# Shaping a minibinder against a p15/PC4 family protein

The target is a transcriptional coactivator p15/PC4 family protein from Burkholderiaceae.

Target sequence: MRANAQTRPQETSTERPVFEVQKSSTQRIRVAHKSYRGRHYVDVRLMVVDRAGEFVPTVQGISIRPELLSAVIQGLMLAAREIGGGLHA

Starting binder sequence: MREIIREMVREFKRSDDPARSARRFYRYFERLREEGGADDDLVETALILLDIFFLLFEDVDDEPLVRRALLAIASAIEELFSQ

Co-folded model of the target and the binder:
Amino acid sequence: MRANAQTRPQETSTERPVFEVQKSSTQRIRVAHKSYRGRHYVDVRLMVVDRAGEFVPTVQGISIRPELLSAVIQGLMLAAREIGGGLHA
Amino acid sequence: MREIIREMVREFKRSDDPARSARRFYRYFERLREEGGADDDLVETALILLDIFFLLFEDVDDEPLVRRALLAIASAIEELFSQ
């Protein structure tokens, strides 16, 4: 029942997409810069196609505080090395 | 805290349902976040990594791939807590 916290139309969350990857024919993962109430986040979120053929955000996602980005990126890189068996530069 | 992380990794290796085990440990980390403590940023990082795992793999039907991805996330969490 989550109405978005973007309650103030002009001071609402503003999102600037940085990157998208296709997860399936109907799903994308979007990484975006998000600003909300004067705070900045990196948002990672599932996008799904609607009836009109447009990809729209879902409630499945996470907003990451900037001070945690370095640890989250390190964790993802460690995990990628385990899955990929040794990534090449 | 390291002992709990090691038990998490061990359970993911042997669990019949790794995603269910992942949700159990997610709730454990949520309780740690609610309680607060010295490792709050690492606990939040672990929650974020598990959230990303769920985002990517919750609807994937390839059980060996899902198990491999979960183990990779768990190993990453373990490494972060070792630093």

All structures and binding effects described here are predicted by computation, and none has been measured.

## Helix 3 and the loop that follows it

Does D59T, in the binder's loop after helix 3, strengthen the predicted hold on the target? No, predicted binding gets far weaker, and the starting design remains the incumbent, the best design so far. D59 forms a salt bridge with target K23 and a hydrogen bond with target Q27. With threonine, the binder has no reliable placement on the target, plausibly because a neutral side chain cannot replace that charge pair.

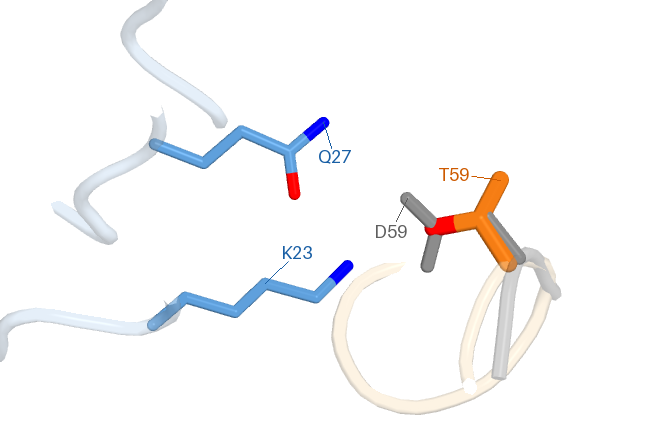
D59T is shown near target K23 and Q27, with the old side chain gray, the new one orange and target residues blue. Throughout, dashed lines are the polar contacts of just the one model drawn; the text follows the consensus of the predictions, so the two can differ.

Can a variant with I48T, L56V and A76K out-bind the incumbent in the predictions? No, it falls far short. In the incumbent, I48 rests against target I64 and V72, the L56 backbone hydrogen-bonds to target K23, and A76, on helix 4, lies against target G75 and L78. The variant's position is uncertain. Lost hydrophobic surface at 48 or crowding at 76 could be responsible, but this round cannot separate the substitutions.

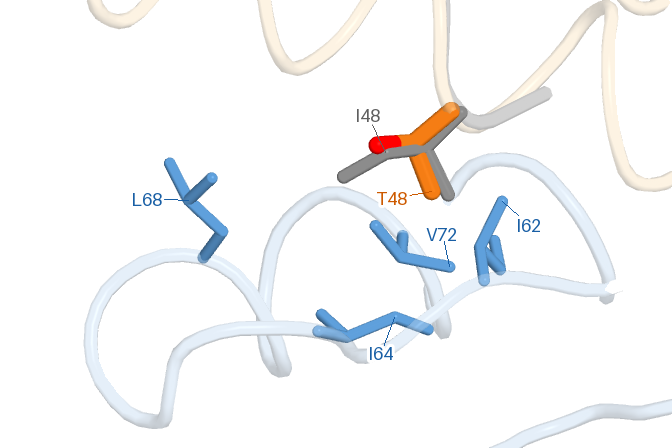
I48T is shown with target I62, I64, L68 and V72.

Would D51K, on helix 3, be predicted to mature affinity? No, computed affinity stays about flat, and the incumbent is kept. Both aspartate and lysine lie against target I62, suggesting that charge matters little here. Elsewhere, binder L55 trades target I29 and L46 for G61, and binder S75 picks up target E82.

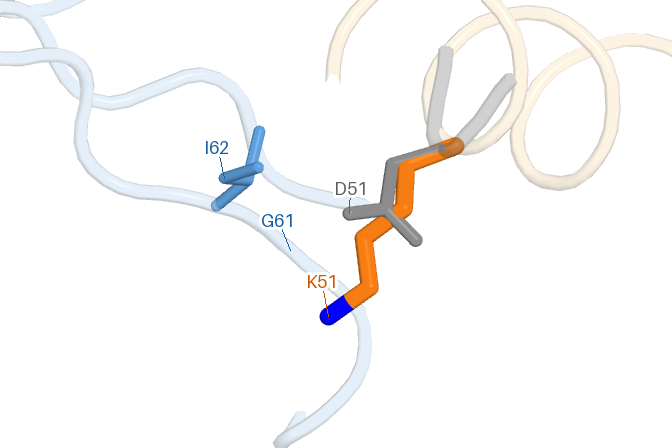
D51K is shown beside target G61 and I62.

Is L49F, also on helix 3, expected to make the binder stickier? No, it is predicted to be less sticky. Leucine meets G75 and L76 on the target's helix, and phenylalanine keeps both while adding V72. However, binder T45 loses target A71 and V72. The ring may prop the helices apart, gaining contact at a neighbor's expense.

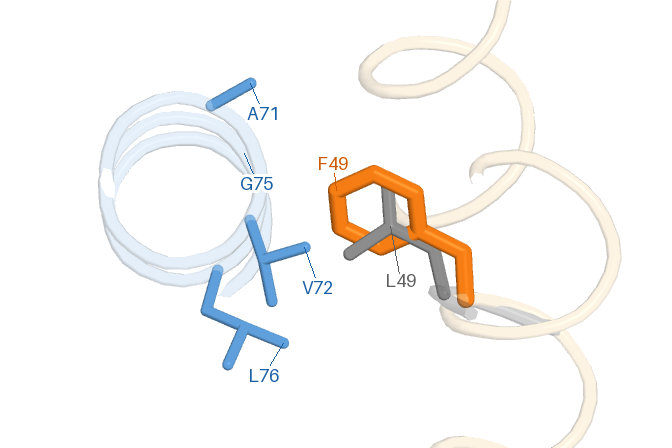
L49F is shown with target A71, V72, G75 and L76.

Should E44Y, L49A and A72D together count as a predicted gain of binding? No, the variant loses a great deal of predicted binding and has no dependable pose. In the incumbent, E44 touches target L68, L49 covers target G75 and L76, and A72, on helix 4, meets target A79, E82 and I83. Alanine could leave a gap at 49, and aspartate could repel target E82, though neither is tested alone.

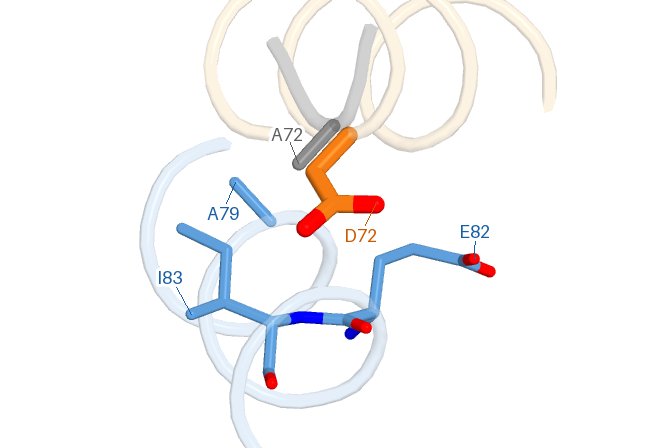
A72D is shown near target A79, E82 and I83, with the variant overlaid on the earlier design's pose.

How would E44Q, early in helix 3, change modelled engagement with the target? It weakens predicted engagement and leaves the pose uncertain. Glutamate leans on target L68, which the similarly sized glutamine should also manage, so that contact does not explain the result. The negative charge may help because target R65 is nearby.

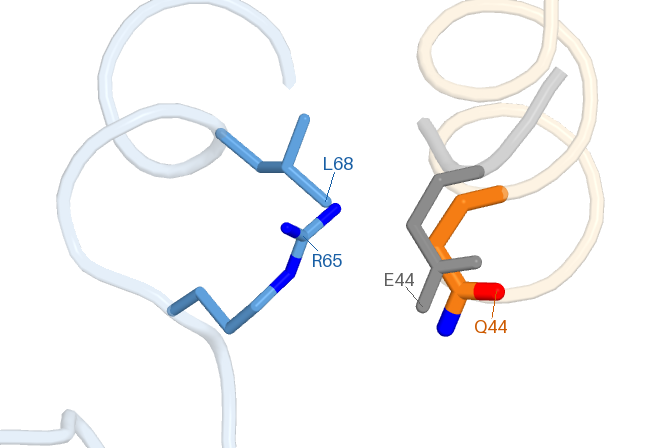
E44Q is shown with target R65 and L68.

## Along helices 3 and 4

Does combining T45G, D51I and A76Y strengthen the predicted hold? No, computed binding gets far weaker, with no trustworthy docking position. Beforehand, T45 sits against target A71 and V72, D51 against target I62, and A76 against target G75 and L78. Glycine removes a side chain and can loosen a helix, while tyrosine may be too large for alanine's place. Their shares of the loss are unknown.

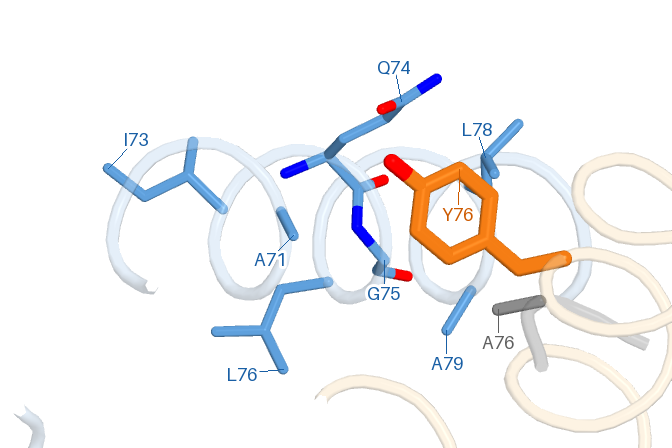
A76Y is shown near target Q74, G75, L78 and A79, with the variant overlaid on the earlier design's pose.

Can a variant with I48S, L55I and A76G be expected to out-bind the incumbent? No, it is predicted to fall far short, and its placement is unresolved. The incumbent's L55 nestles among target I29, V44, L46 and Q60, while its backbone hydrogen-bonds to target K23. Isoleucine branches closer to the backbone and may fit this surface poorly. The other substitutions strip nonpolar atoms from positions 48 and 76, which could equally explain the loss.

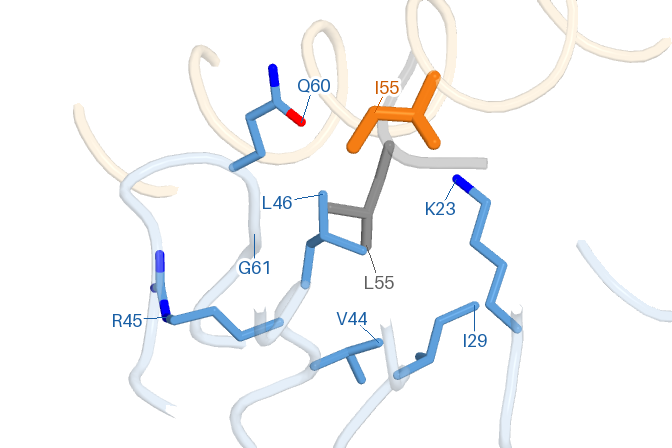
L55I is shown with target residues including K23, I29, V44, L46 and Q60.

Would L50I, on helix 3, be predicted to mature affinity? Yes, computed affinity improves, and this variant becomes the incumbent. Neither leucine nor isoleucine makes lasting contact with the target, so the contacts offer no explanation. An effect on the binder's internal packing is possible.

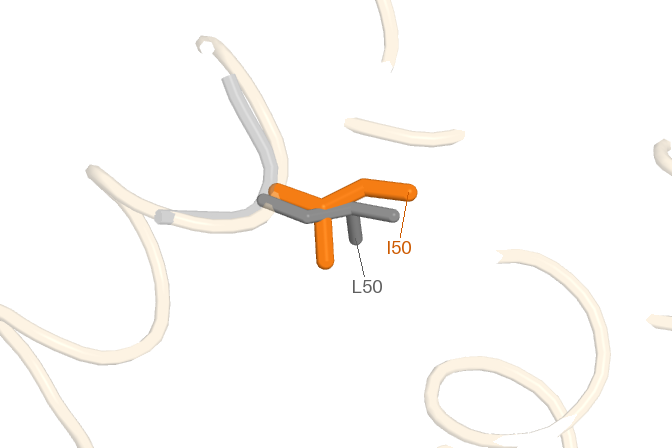
L50I is shown with no target residue close enough to draw.

Is A72G, on helix 4, expected to make the binder stickier? Yes, it is predicted to be stickier, and A72G joins L50I in the incumbent. Alanine presses against target A79, E82 and I83, whereas glycine only grazes A79 and E82. Less contact does not itself explain a gain, but removing the methyl group may let the surrounding helix settle more comfortably.

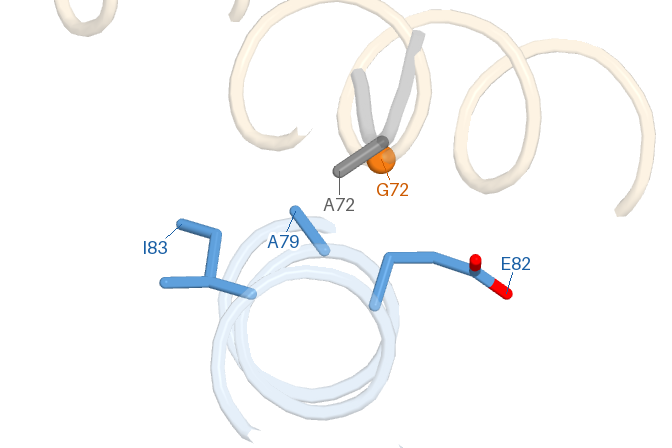
A72G is shown with target A79, E82 and I83.

Should G72Y count as a predicted gain of binding? No, it brings a large predicted loss. Glycine's light touch on target A79 and E82 gives way to a complex that cannot be placed reliably. With glycine favored over alanine and tyrosine far behind, the likely lesson is that this position has very little room.

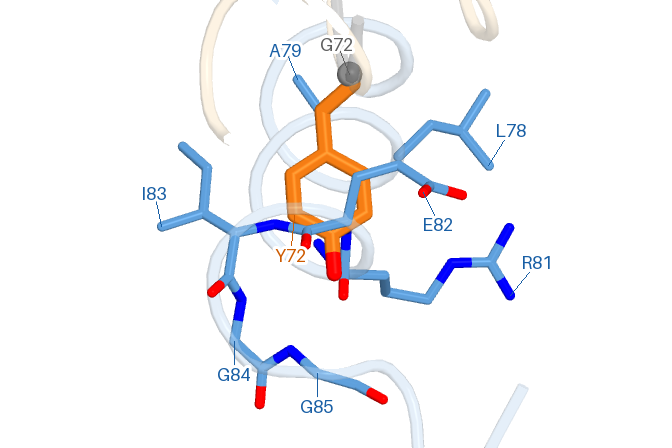
G72Y is shown near target L78, A79, E82 and I83, with the variant overlaid on the earlier design's pose.

How would L55F, D59G and A76L change modelled engagement? They greatly weaken predicted engagement, and no convincing pose emerges. D59G removes the charge that pairs with target K23. L55F enlarges the side chain lying against target V44 and L46, and A76L adds bulk opposite target G75 and L78. Any of these could hurt, although the earlier D59T round makes the lost charge a reasonable suspect.

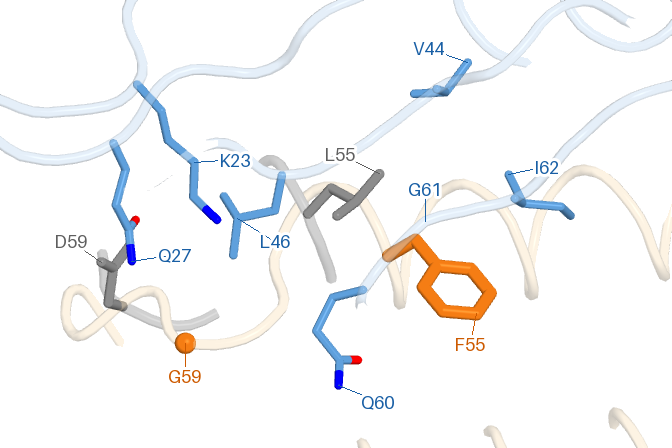
L55F and D59G are shown with target residues including K23, Q27, V44 and L46.

Does combining L42K, P64E and G72A strengthen the predicted hold? No, predicted binding gets weaker. Binder positions 42, on helix 3, and 64, on helix 4, make no consistent target contact before or after. Alanine at 72 again presses against target A79, E82 and I83, while binder A76 loses target L78. This fits the idea that the methyl group holds helix 4 away, though the other substitutions may contribute.

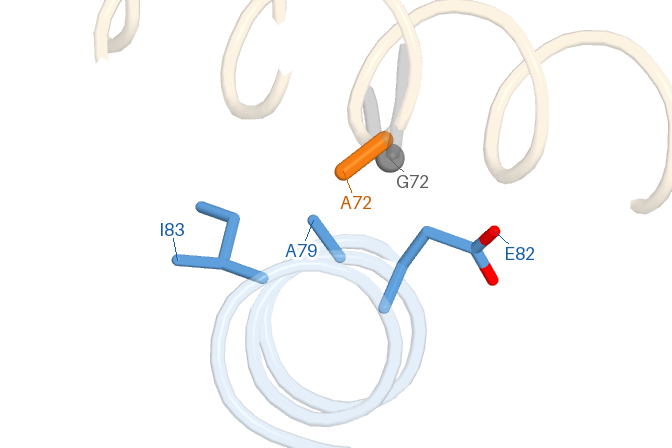
G72A is shown with target A79, E82 and I83.

Can a variant with A69G, A76G and Q83Y out-bind the incumbent in the predictions? No, it falls short. On helix 4, A69 rests on target I83 and A76 on target G75 and L78, but the glycines merely brush these partners. At the binder's C-terminus, Q83Y gives up a faint contact with target Q74. The benefit of glycine at 72 may therefore not extend along the helix, though no substitution is isolated here.

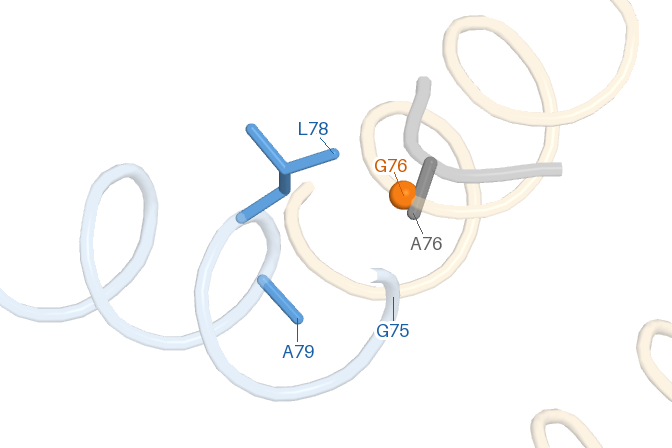
A76G is shown with target G75, L78 and A79.

## The two ends of the target's helix

Would D41V, near the start of binder helix 3, be predicted to mature affinity? No, it sharply erodes computed affinity. Aspartate forms a salt bridge with target R65 and lies against target L68. Valine cannot pair with arginine and only skims L68, so it appears to surrender the charge pair without gaining hydrophobic contact in return.

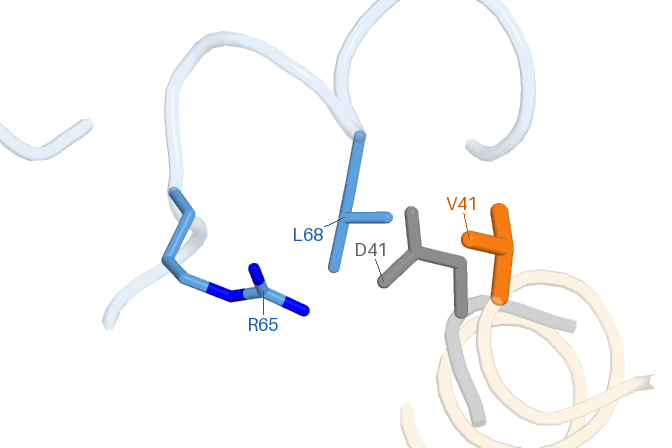
D41V is shown with target R65 and L68.

Is A69V, on helix 4, expected to make the binder stickier? No, it is predicted to be less sticky. Both side chains meet target I83, so the contacts leave the loss unexplained. Valine's extra bulk or lower helix propensity may be the cost.

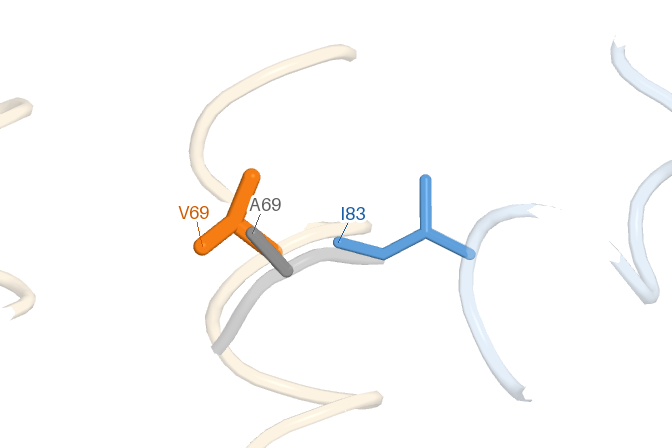
A69V is shown beside target I83.

Should D41T count as a predicted gain of binding? No, it loses predicted binding, though less than D41V does. Threonine also forfeits the salt bridge with target R65, but it stays against target L68, and binder E44 now pairs with R65. These contacts may cushion the loss.

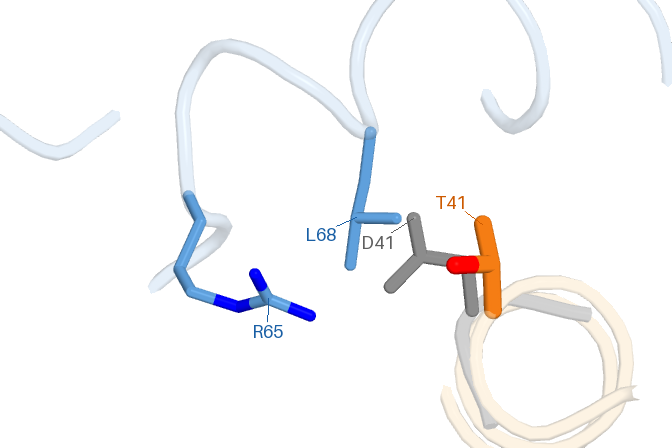
D41T is shown with target R65 and L68.

## Between the target's helix and strands

How would T45V, D51K and I52F, all on helix 3, change modelled engagement? They strengthen predicted engagement, and all three enter the incumbent. Valine replaces threonine's hydroxyl with a methyl, keeping target A71 and V72 and adding L68. Lysine lies against target I62, which aspartate only grazes in the preceding incumbent. Isoleucine at 52 meets target L76, while phenylalanine also reaches the target's strand residues V44, I62 and I64. Fuller coverage of this hydrophobic surface probably explains the gain, but the credit belongs to the group.

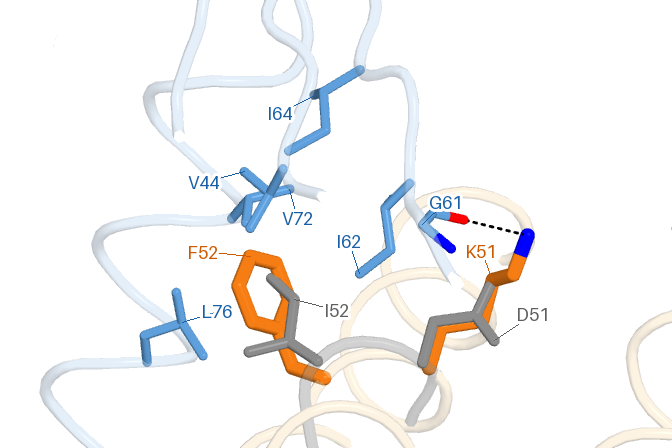
I52F and D51K are shown with target V44, G61, I62, I64, V72 and L76.

Does F52V strengthen the predicted hold? No, predicted binding gets weaker, and F52 stays. Valine retains target L76 but loses target V44, I62 and I64. Because only this position changes, the round supports the inference that the ring's reach across to the strands is valuable.

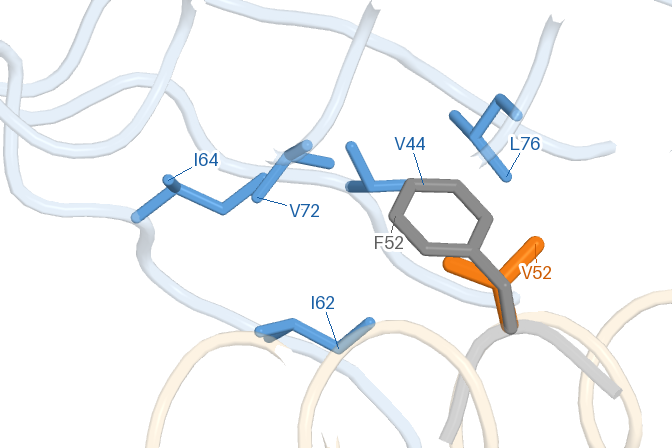
F52V is shown with target V44, I62, I64, V72 and L76.

## The whole interface

The best design overall carries T45V, L50I, D51K, I52F and A72G. It is predicted to bind far better than the starting design, and its interface is modelled with confidence.

Final binder sequence: MREIIREMVREFKRSDDPARSARRFYRYFERLREEGGADDDLVEVALILIKFFFLLFEDVDDEPLVRRALLGIASAIEELFSQ

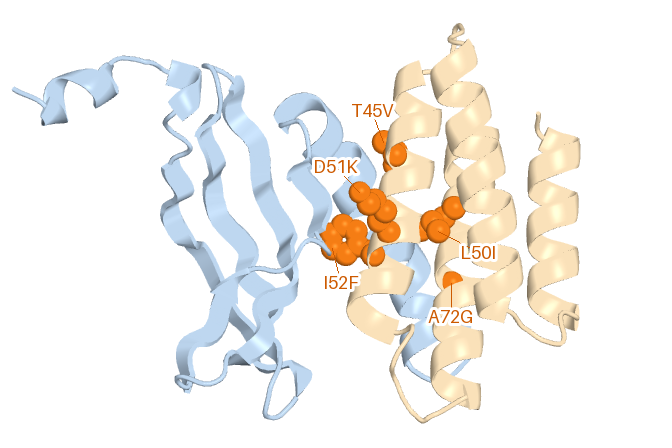
The final complex is shown with the target pale blue, the binder pale orange and side chains that differ from the start as orange spheres.

The predictions favor a hydrophobic face on binder helix 3, built from V45, I48, L49, F52 and L55, that covers the target's helix and adjoining strands. Size depends on position: phenylalanine is preferred to valine at 52, but leucine is preferred to phenylalanine at 49. Position 51 tolerates either charge, and isoleucine is favored at 50 for reasons the contacts do not reveal.

They also favor acidic residues at both ends of that face, with D41 pairing with target R65, E44 close by, and D59 pairing with target K23. Each neutral replacement tested alone at these positions lowers predicted binding.

On binder helix 4, the predictions favor small residues facing the target, with glycine at 72 and alanine at 69 and 76, although the evidence at 76 comes only from combined substitutions. They argue against adding bulk along this helix, trimming the hydrophobic side chains of helix 3, or removing the flanking negative charges.